Tuning a minibinder against a Caulobacter HEPN domain protein

The surface this binder covers on its target, a HEPN domain-containing protein from Caulobacter, is mostly helical, with a stretch of nonpolar side chains flanked by charged ones. The 86-residue minibinder meets it with its first and third helices and a loop. Nothing here is measured: every structure and every effect on binding is a computed prediction.

Target sequence: MLARHPEGARYFLAIAIELALKAYLLDRGISDDWNRVYLRHDLVKALRFARRAGFTDGPAKLPELAALLSPYYTVHAISQMSAETLGSVCWVGACTTVRALIDAVVEAAGADARREGEA

Starting binder: MRRRRRRRRRRRERERELRELYRELASLAADFVDAMLSGDASTDELVDFVEQIFDLLKSLPGDDGETEFTKEDLRDLLRFFRRARR

The two are predicted to dock like this:
Amino acid sequence: MLARHPEGARYFLAIAIELALKAYLLDRGISDDWNRVYLRHDLVKALRFARRAGFTDGPAKLPELAALLSPYYTVHAISQMSAETLGSVCWVGACTTVRALIDAVVEAAGADARREGEA
Amino acid sequence: MRRRRRRRRRRRERERELRELYRELASLAADFVDAMLSGDASTDELVDFVEQIFDLLKSLPGDDGETEFTKEDLRDLLRFFRRARR
Repeated sequence: MLARHPEGARYFLAIAIELALKAYLLDRGISDDWNRVYLRHDLVKALRFARRAGFTDGPAKLPELAALLSPYYTVHAISQMSAETLGSVCWVGACTTVRALIDAVVEAAGADARREGEA
Repeated sequence: MRRRRRRRRRRRERERELRELYRELASLAADFVDAMLSGDASTDELVDFVEQIFDLLKSLPGDDGETEFTKEDLRDLLRFFRRARR
């Protein structure tokens, strides 16, 4: 059972993806209540809706990472990823991808503020 | 200023604050994983990360079952690292 060991902490990348995408959706005017009820923990759906809302500058490897993590994350089962699956992933690269996602979300927020005239 | 405009402005400000919390928490979670993967972080640094993540999660509005699962995992990690701190 890996959920309670440091190795299981890698599921926090899934948390980071979820929150970064939900931050983008908030920036686009989609309410937090809607995000929590409709998207919940589905990273693939969250990415799909972010793209529909205009998120086009996301890191190229994010869809694959989201597809990998989402089945386990949506049912709170990251700890059930096999050692073989965990070992097949470059987790440093995954962290880089998540960092790039966060940076892209921050940059999109700055562009939106400038477009709105900084009311 | 009209009351309707005030409520819309306060809602926008609250949602902006929530957006900032989400981004901050996402960044902190990524930093924690990076620290774990590097092998260079001390036990004290890892405890600090987990405590900061936990504090931010407690400040989020609402308390649904999904957030509670995350808090339970963080409590377990915190207990684990505090024991290892000795």

The short version for the first mutant, binder Asp76 to Gln: likely no change in binding. Neither side chain makes a lasting contact with the target from this spot on the third helix, so Asp76 stays.

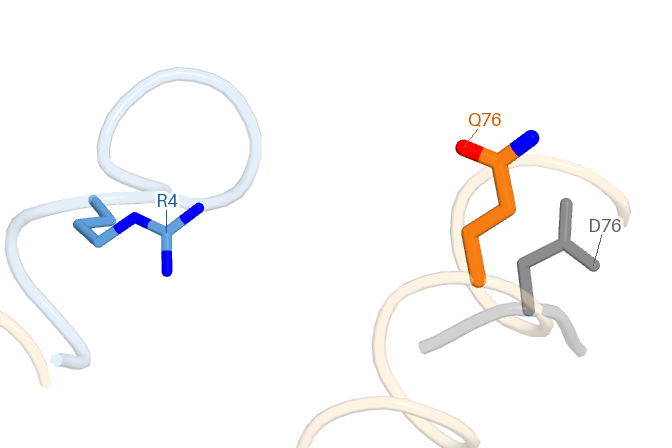
Asp76 to Gln near the target's Arg4, with the old side chain in gray, the new one in orange and target residues in blue. In every panel, a dashed line is a polar contact in that particular model; the text goes by what most predictions agree on, which may be fewer bonds.

Carrying Leu18 to Ile and Val33 to Tyr, the binder is predicted to be severely impaired relative to the starting design. On the first helix, Ile18 keeps leucine's contacts with the target's Leu26 and Asp32. Val33 sits against the target's Ala9, Phe12 and Leu13, whereas tyrosine leaves Phe12 and reaches Arg10, Trp91 and Cys95. The ring may be too large for the site, and both mutations are dropped.

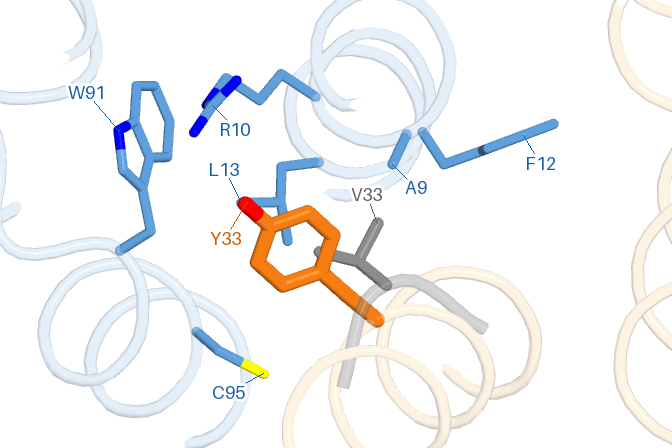
Val33 to Tyr among the target's Ala9, Arg10, Phe12, Leu13, Trp91 and Cys95.

In this binder, Arg11 to Glu with Ala29 to Leu is not expected to alter binding much. Position 11 gives up only a glancing contact with the target's Ser31. Leu29 extends alanine's contact with the target's Phe12 to Ile15 and Ala16, so there seems to be room for it, but the pair is not kept.

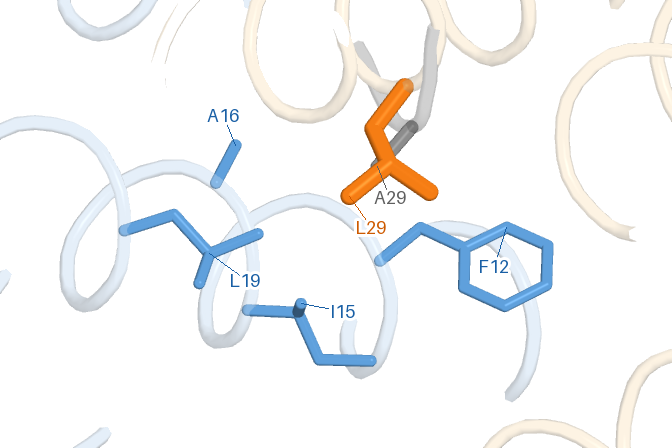
Ala29 to Leu beside the target's Phe12, Ile15, Ala16 and Leu19.

Computed for Arg19 to Gln with Val33 to Glu: much weaker binding. Gln19 replaces a salt bridge to the target's Asp27 with a hydrogen bond. Glu33 gains a salt bridge to the target's Arg10, but leaves Phe12 and puts a charge beside nonpolar Ala9 and Leu13. Either mutation could be costly, and neither stays.

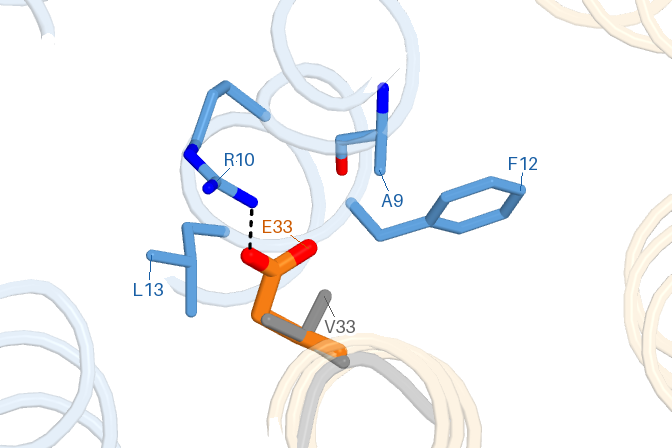
Val33 to Glu with the target's Ala9, Arg10, Phe12 and Leu13.

The short version for Pro61 to Asn with Glu66 to Lys: likely worse binding. In the binder's loop, position 61 stops grazing the target's Arg36. Glu66 pairs with the target's Arg40 and rests on His41, while lysine pairs with Asp33 and lies close to the positive Arg36. The binder shifts, perhaps partly from that repulsion, and the mutant is set aside.

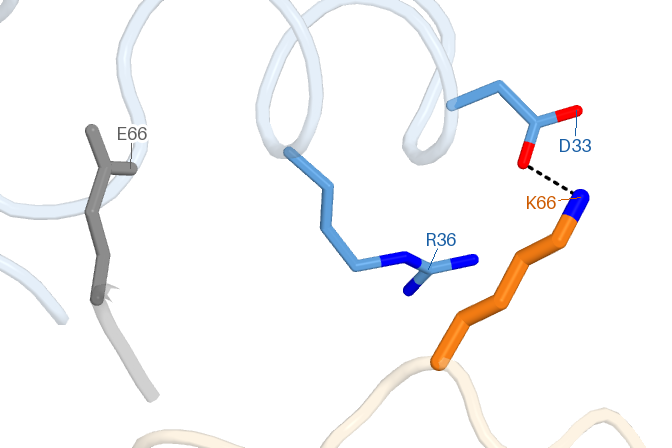
Glu66 to Lys near the target's Asp33 and Arg36, with the old binder overlaid on the new pose.

Carrying Glu66 to Asp, the binder is predicted to bind about as well as before. The shorter acid swaps the target's Arg40 for Lys22 as its salt bridge partner and hydrogen bonds to His41, but also approaches the negative Glu18. These effects may cancel, and Glu66 stays.

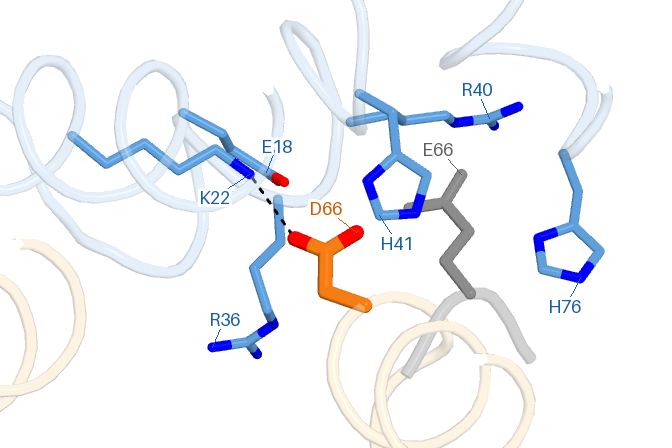
Glu66 to Asp amid the target's Glu18, Lys22, Arg40 and His41.

In this binder, Asp73 to Ala with Asp76 to Glu reduces predicted binding. Ala73 touches the target's Tyr11 and Ile15 but cannot keep aspartate's hydrogen bond to Tyr11, and a new contact from Glu76 to that tyrosine apparently does not compensate. The binder also shifts, breaking its Arg19 salt bridge to the target's Asp27. Both mutations are dropped.

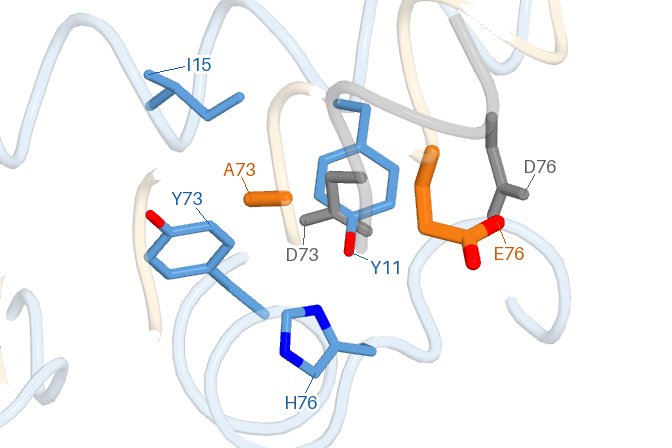
Asp73 to Ala and Asp76 to Glu near the target's Tyr11 and Ile15, with the old binder overlaid on the new pose.

Computed for Pro61 to Ile: weaker binding. Proline only brushes the target's Arg36, and isoleucine makes no lasting contact. Further along, the binder's Glu66 loses the target's Arg40, and its Phe69 loses the target's His76. Proline's rigid ring may help shape the loop, and it stays.

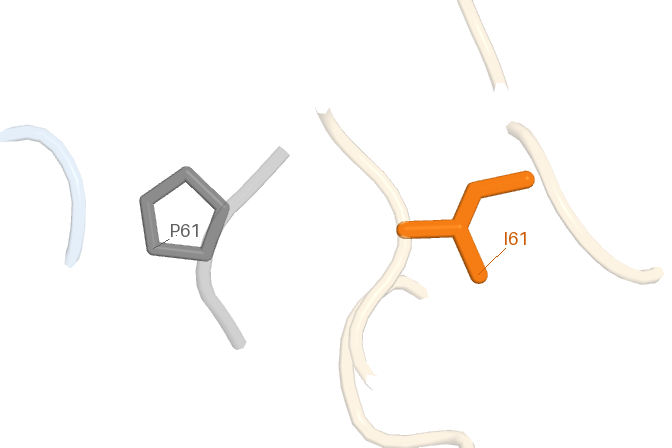
Pro61 to Ile, with the old binder overlaid on the new pose and no target residue near enough to draw.

The short version for Ser27 to Lys with Phe32 to Pro: likely little change. Lys27 rests on the target's Ile102, which serine only grazes, and Pro32 keeps the contact with the target's Phe12, though the binder shifts. Proline usually strains a helix, and the contacts do not explain why it is tolerated here. Neither mutation is kept.

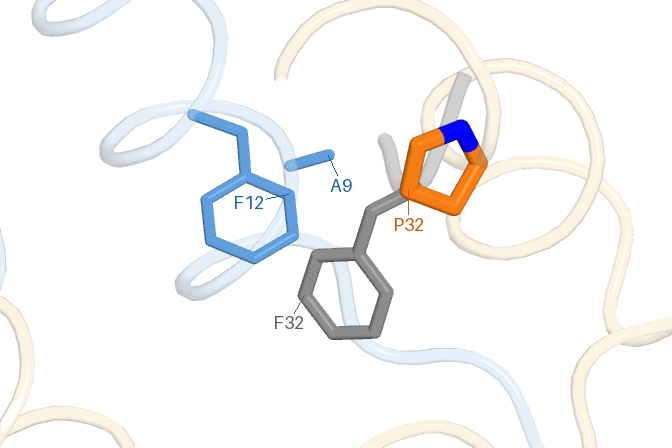
Phe32 to Pro beside the target's Ala9 and Phe12.

Carrying Ser42 to Pro and Lys58 to Tyr, the binder is expected to bind less well. Neither position, one in a loop and one on the second helix, holds on to the target before or after. Some contacts elsewhere rearrange, but none clearly explains the loss, and the mutant is discarded.

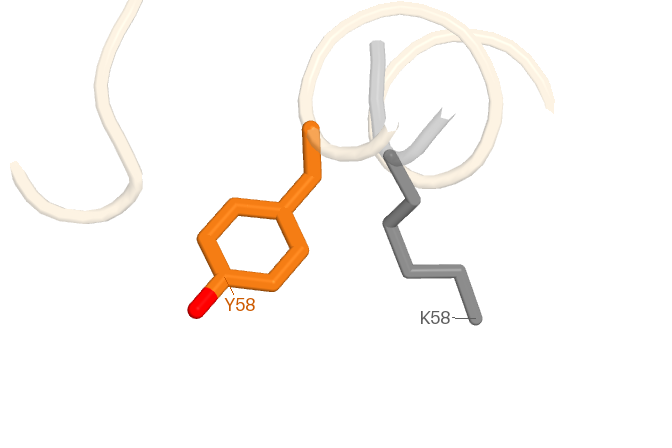
Lys58 to Tyr, with no target residue near enough to draw.

In this binder, combining Leu37 to Val, Asp63 to Ser, Asp64 to Glu and Asp73 to Val reduces modelled binding. The shorter Val37 meets the target's Cys95 instead of Trp91 and Val92. Position 63 still skims the target's Arg36, but position 64 loses its salt bridge to it. Val73 touches the target's Tyr11 and Ile15 without the hydrogen bond. The binder shifts, the blame cannot be divided, and all four are dropped.

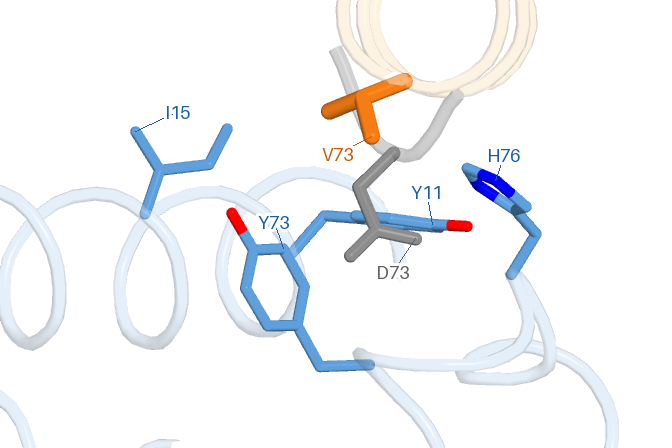
Asp73 to Val near the target's Tyr11 and Ile15, with the old binder overlaid on the new pose.

Computed for Ala30 to Leu with Asp31 to Trp: weaker binding. Leu30 adds the target's Cys95, Val98 and Ile102 to alanine's contact with Arg99. Trp31, however, gives up a salt bridge to that arginine and finds no steady partner. The lost charge pair may outweigh the extra packing, or leucine may be too bulky. The starting design remains the best design so far.

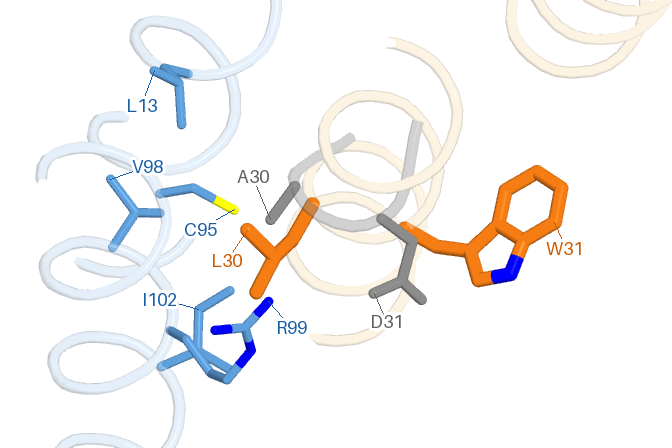
Ala30 to Leu and Asp31 to Trp by the target's Cys95, Val98, Arg99 and Ile102.

The short version for Tyr22 to Met with Ala30 to Val: likely better binding. Flexible Met22 keeps tyrosine's contacts with the target's Leu19, Lys22, Ala23 and Leu26, losing the hydrogen bond to Asp32. Val30 adds the target's nonpolar Val98 and Ile102 to the Arg99 contact. A closer fit at either site could explain the gain, and this mutant becomes the best design so far.

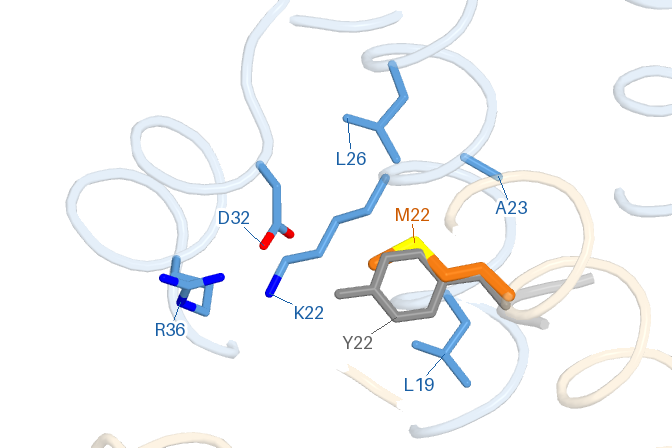
Tyr22 to Met with the target's Leu19, Lys22, Ala23, Leu26 and Asp32.

Carrying Ala26 to Leu and Asp34 to Val, the binder is predicted to fall far below the best design so far. Ala26 lies against the target's Ala16 and Ile102, while Asp34 only skims Cys95 and Arg99. The mutant cannot be placed reliably on the target, so its contacts are unknown. Leucine may overfill the space at position 26, and both mutations are dropped.

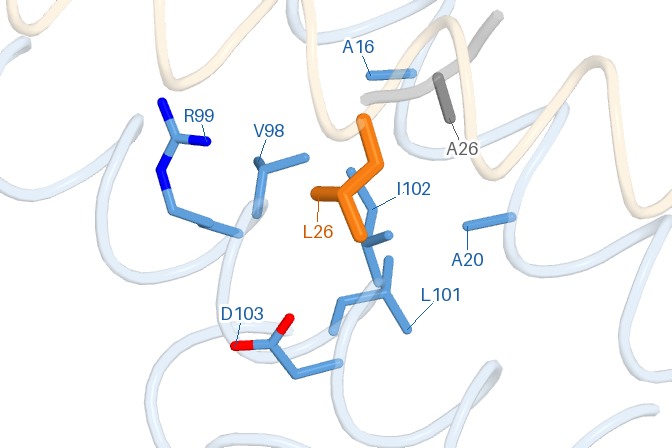
Ala26 to Leu near the target's Ala16, Ala20 and Ile102, with the mutant overlaid on the earlier design's pose.

In this binder, the set of Ala26 to Ser, Ala29 to Leu, Glu66 to Asn and Ala84 to Val boosts predicted binding. Small Ser26 keeps the contacts with the target's Ala16 and Ile102, and Leu29 again spreads from Phe12 to Ile15 and Ala16. Asn66 gives up the salt bridge to the target's Arg40, keeps a hydrogen bond to His41, and settles against the target's Tyr73, hydrogen bonding to its backbone. Position 84 stays out of the interface. No single mutation can be credited, and all four carry forward.

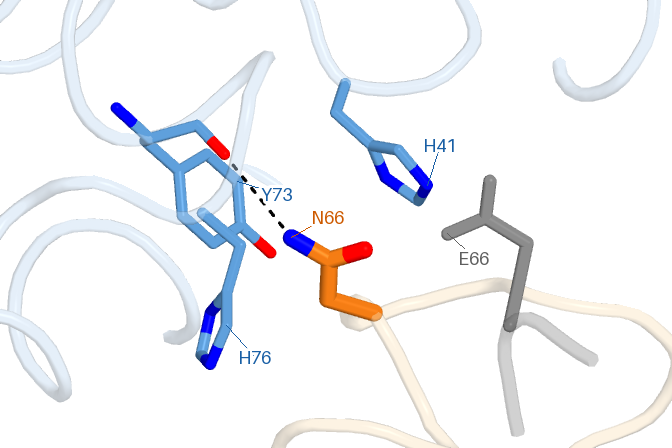
Glu66 to Asn with the target's His41, Tyr73 and His76, with the old binder overlaid on the new pose.

Computed for Phe69 to Tyr: tighter binding. Both rings lie against the target's His76, and the added hydroxyl shows no hydrogen bond to the target. Elsewhere, the binder's Leu37 regains the target's Val92 and its Asp73 reaches the target's Leu2, while its Asn66 loses the hydrogen bond to His41. The local contacts do not explain the gain, but Tyr69 joins the best design so far.

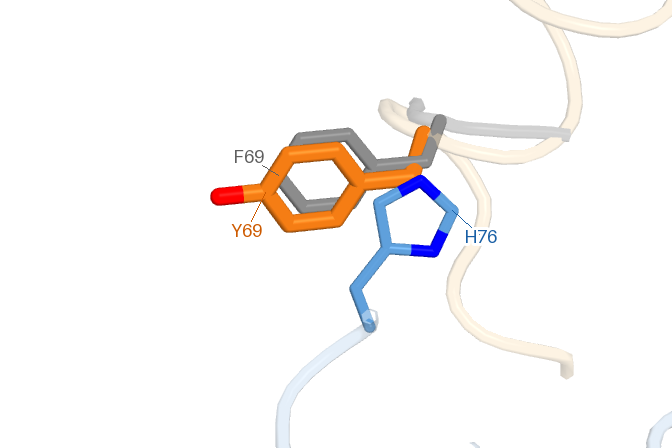
Phe69 to Tyr beside the target's His76.

The short version for Arg19 to Phe, Ser27 to Ile, Asp73 to Gly and Phe80 to Ile: likely worse binding. Phe19 reaches the target's Ala23, Val105 and Ala109 but forfeits the Asp27 salt bridge, and Ile27 makes fuller contact with the target's Ile102. Gly73 lets go of the target's Leu2 and Tyr11, and position 80 moves from the target's Ala3 and Pro6 to His5. The lost polar contacts may outweigh the new nonpolar ones, and glycine may loosen the helix. None is kept.

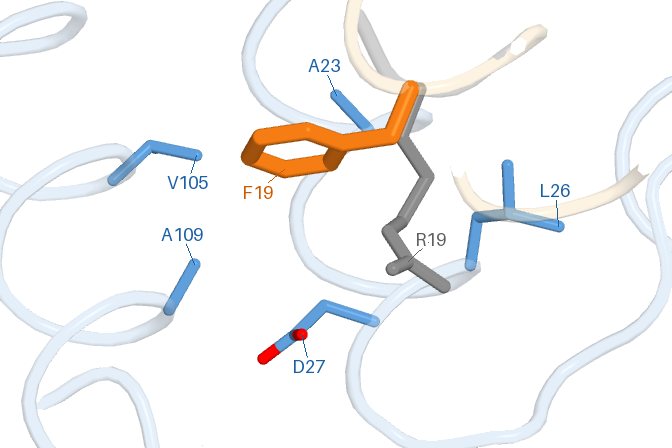
Arg19 to Phe among the target's Ala23, Leu26, Asp27, Val105 and Ala109.

The best design overall carries Tyr22 to Met, Ala26 to Ser, Ala29 to Leu, Ala30 to Val, Glu66 to Asn, Phe69 to Tyr and Ala84 to Val. It is predicted to bind far better than the start, and its interface is modelled with confidence.

Final binder: MRRRRRRRRRRRERERELRELMRELSSLLVDFVDAMLSGDASTDELVDFVEQIFDLLKSLPGDDGNTEYTKEDLRDLLRFFRRVRR

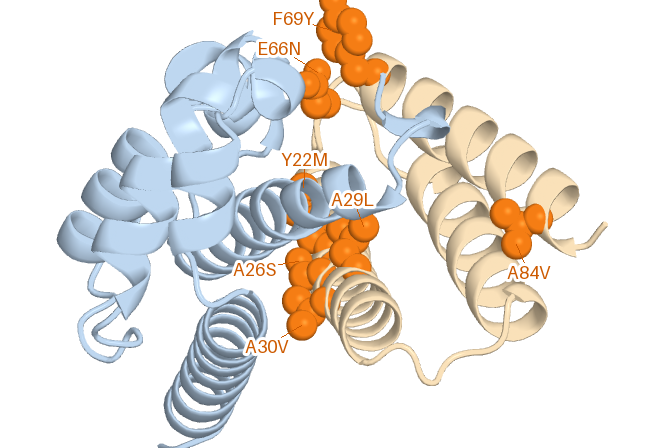
The final complex, with the target in pale blue, the binder in pale orange and side chains that differ from the start as orange spheres.

The predictions favor a binder whose first helix lays well-sized, mostly nonpolar side chains along the target: methionine at 22, a small residue such as alanine or serine at 26, leucine at 29 and 37, and valine at 30 and 33. Around them, the favored designs keep salt bridges from the binder's Arg19, Asp31 and Asp64 to the target's Asp27, Arg99 and Arg36, respectively. In the binder's loop and third helix, they have proline at 61, asparagine or an acid at 66, preferably tyrosine at 69, and an aspartate at 73 that hydrogen bonds to the target's Tyr11.

The predictions disfavor leucine at binder position 26, tyrosine or glutamate at 33, lysine at 66, and replacing Arg19, Asp31, Pro61 or Asp73. Of these preferences, only proline at 61 and tyrosine at 69 rest on single mutations, so the others are inferences from mutations made together.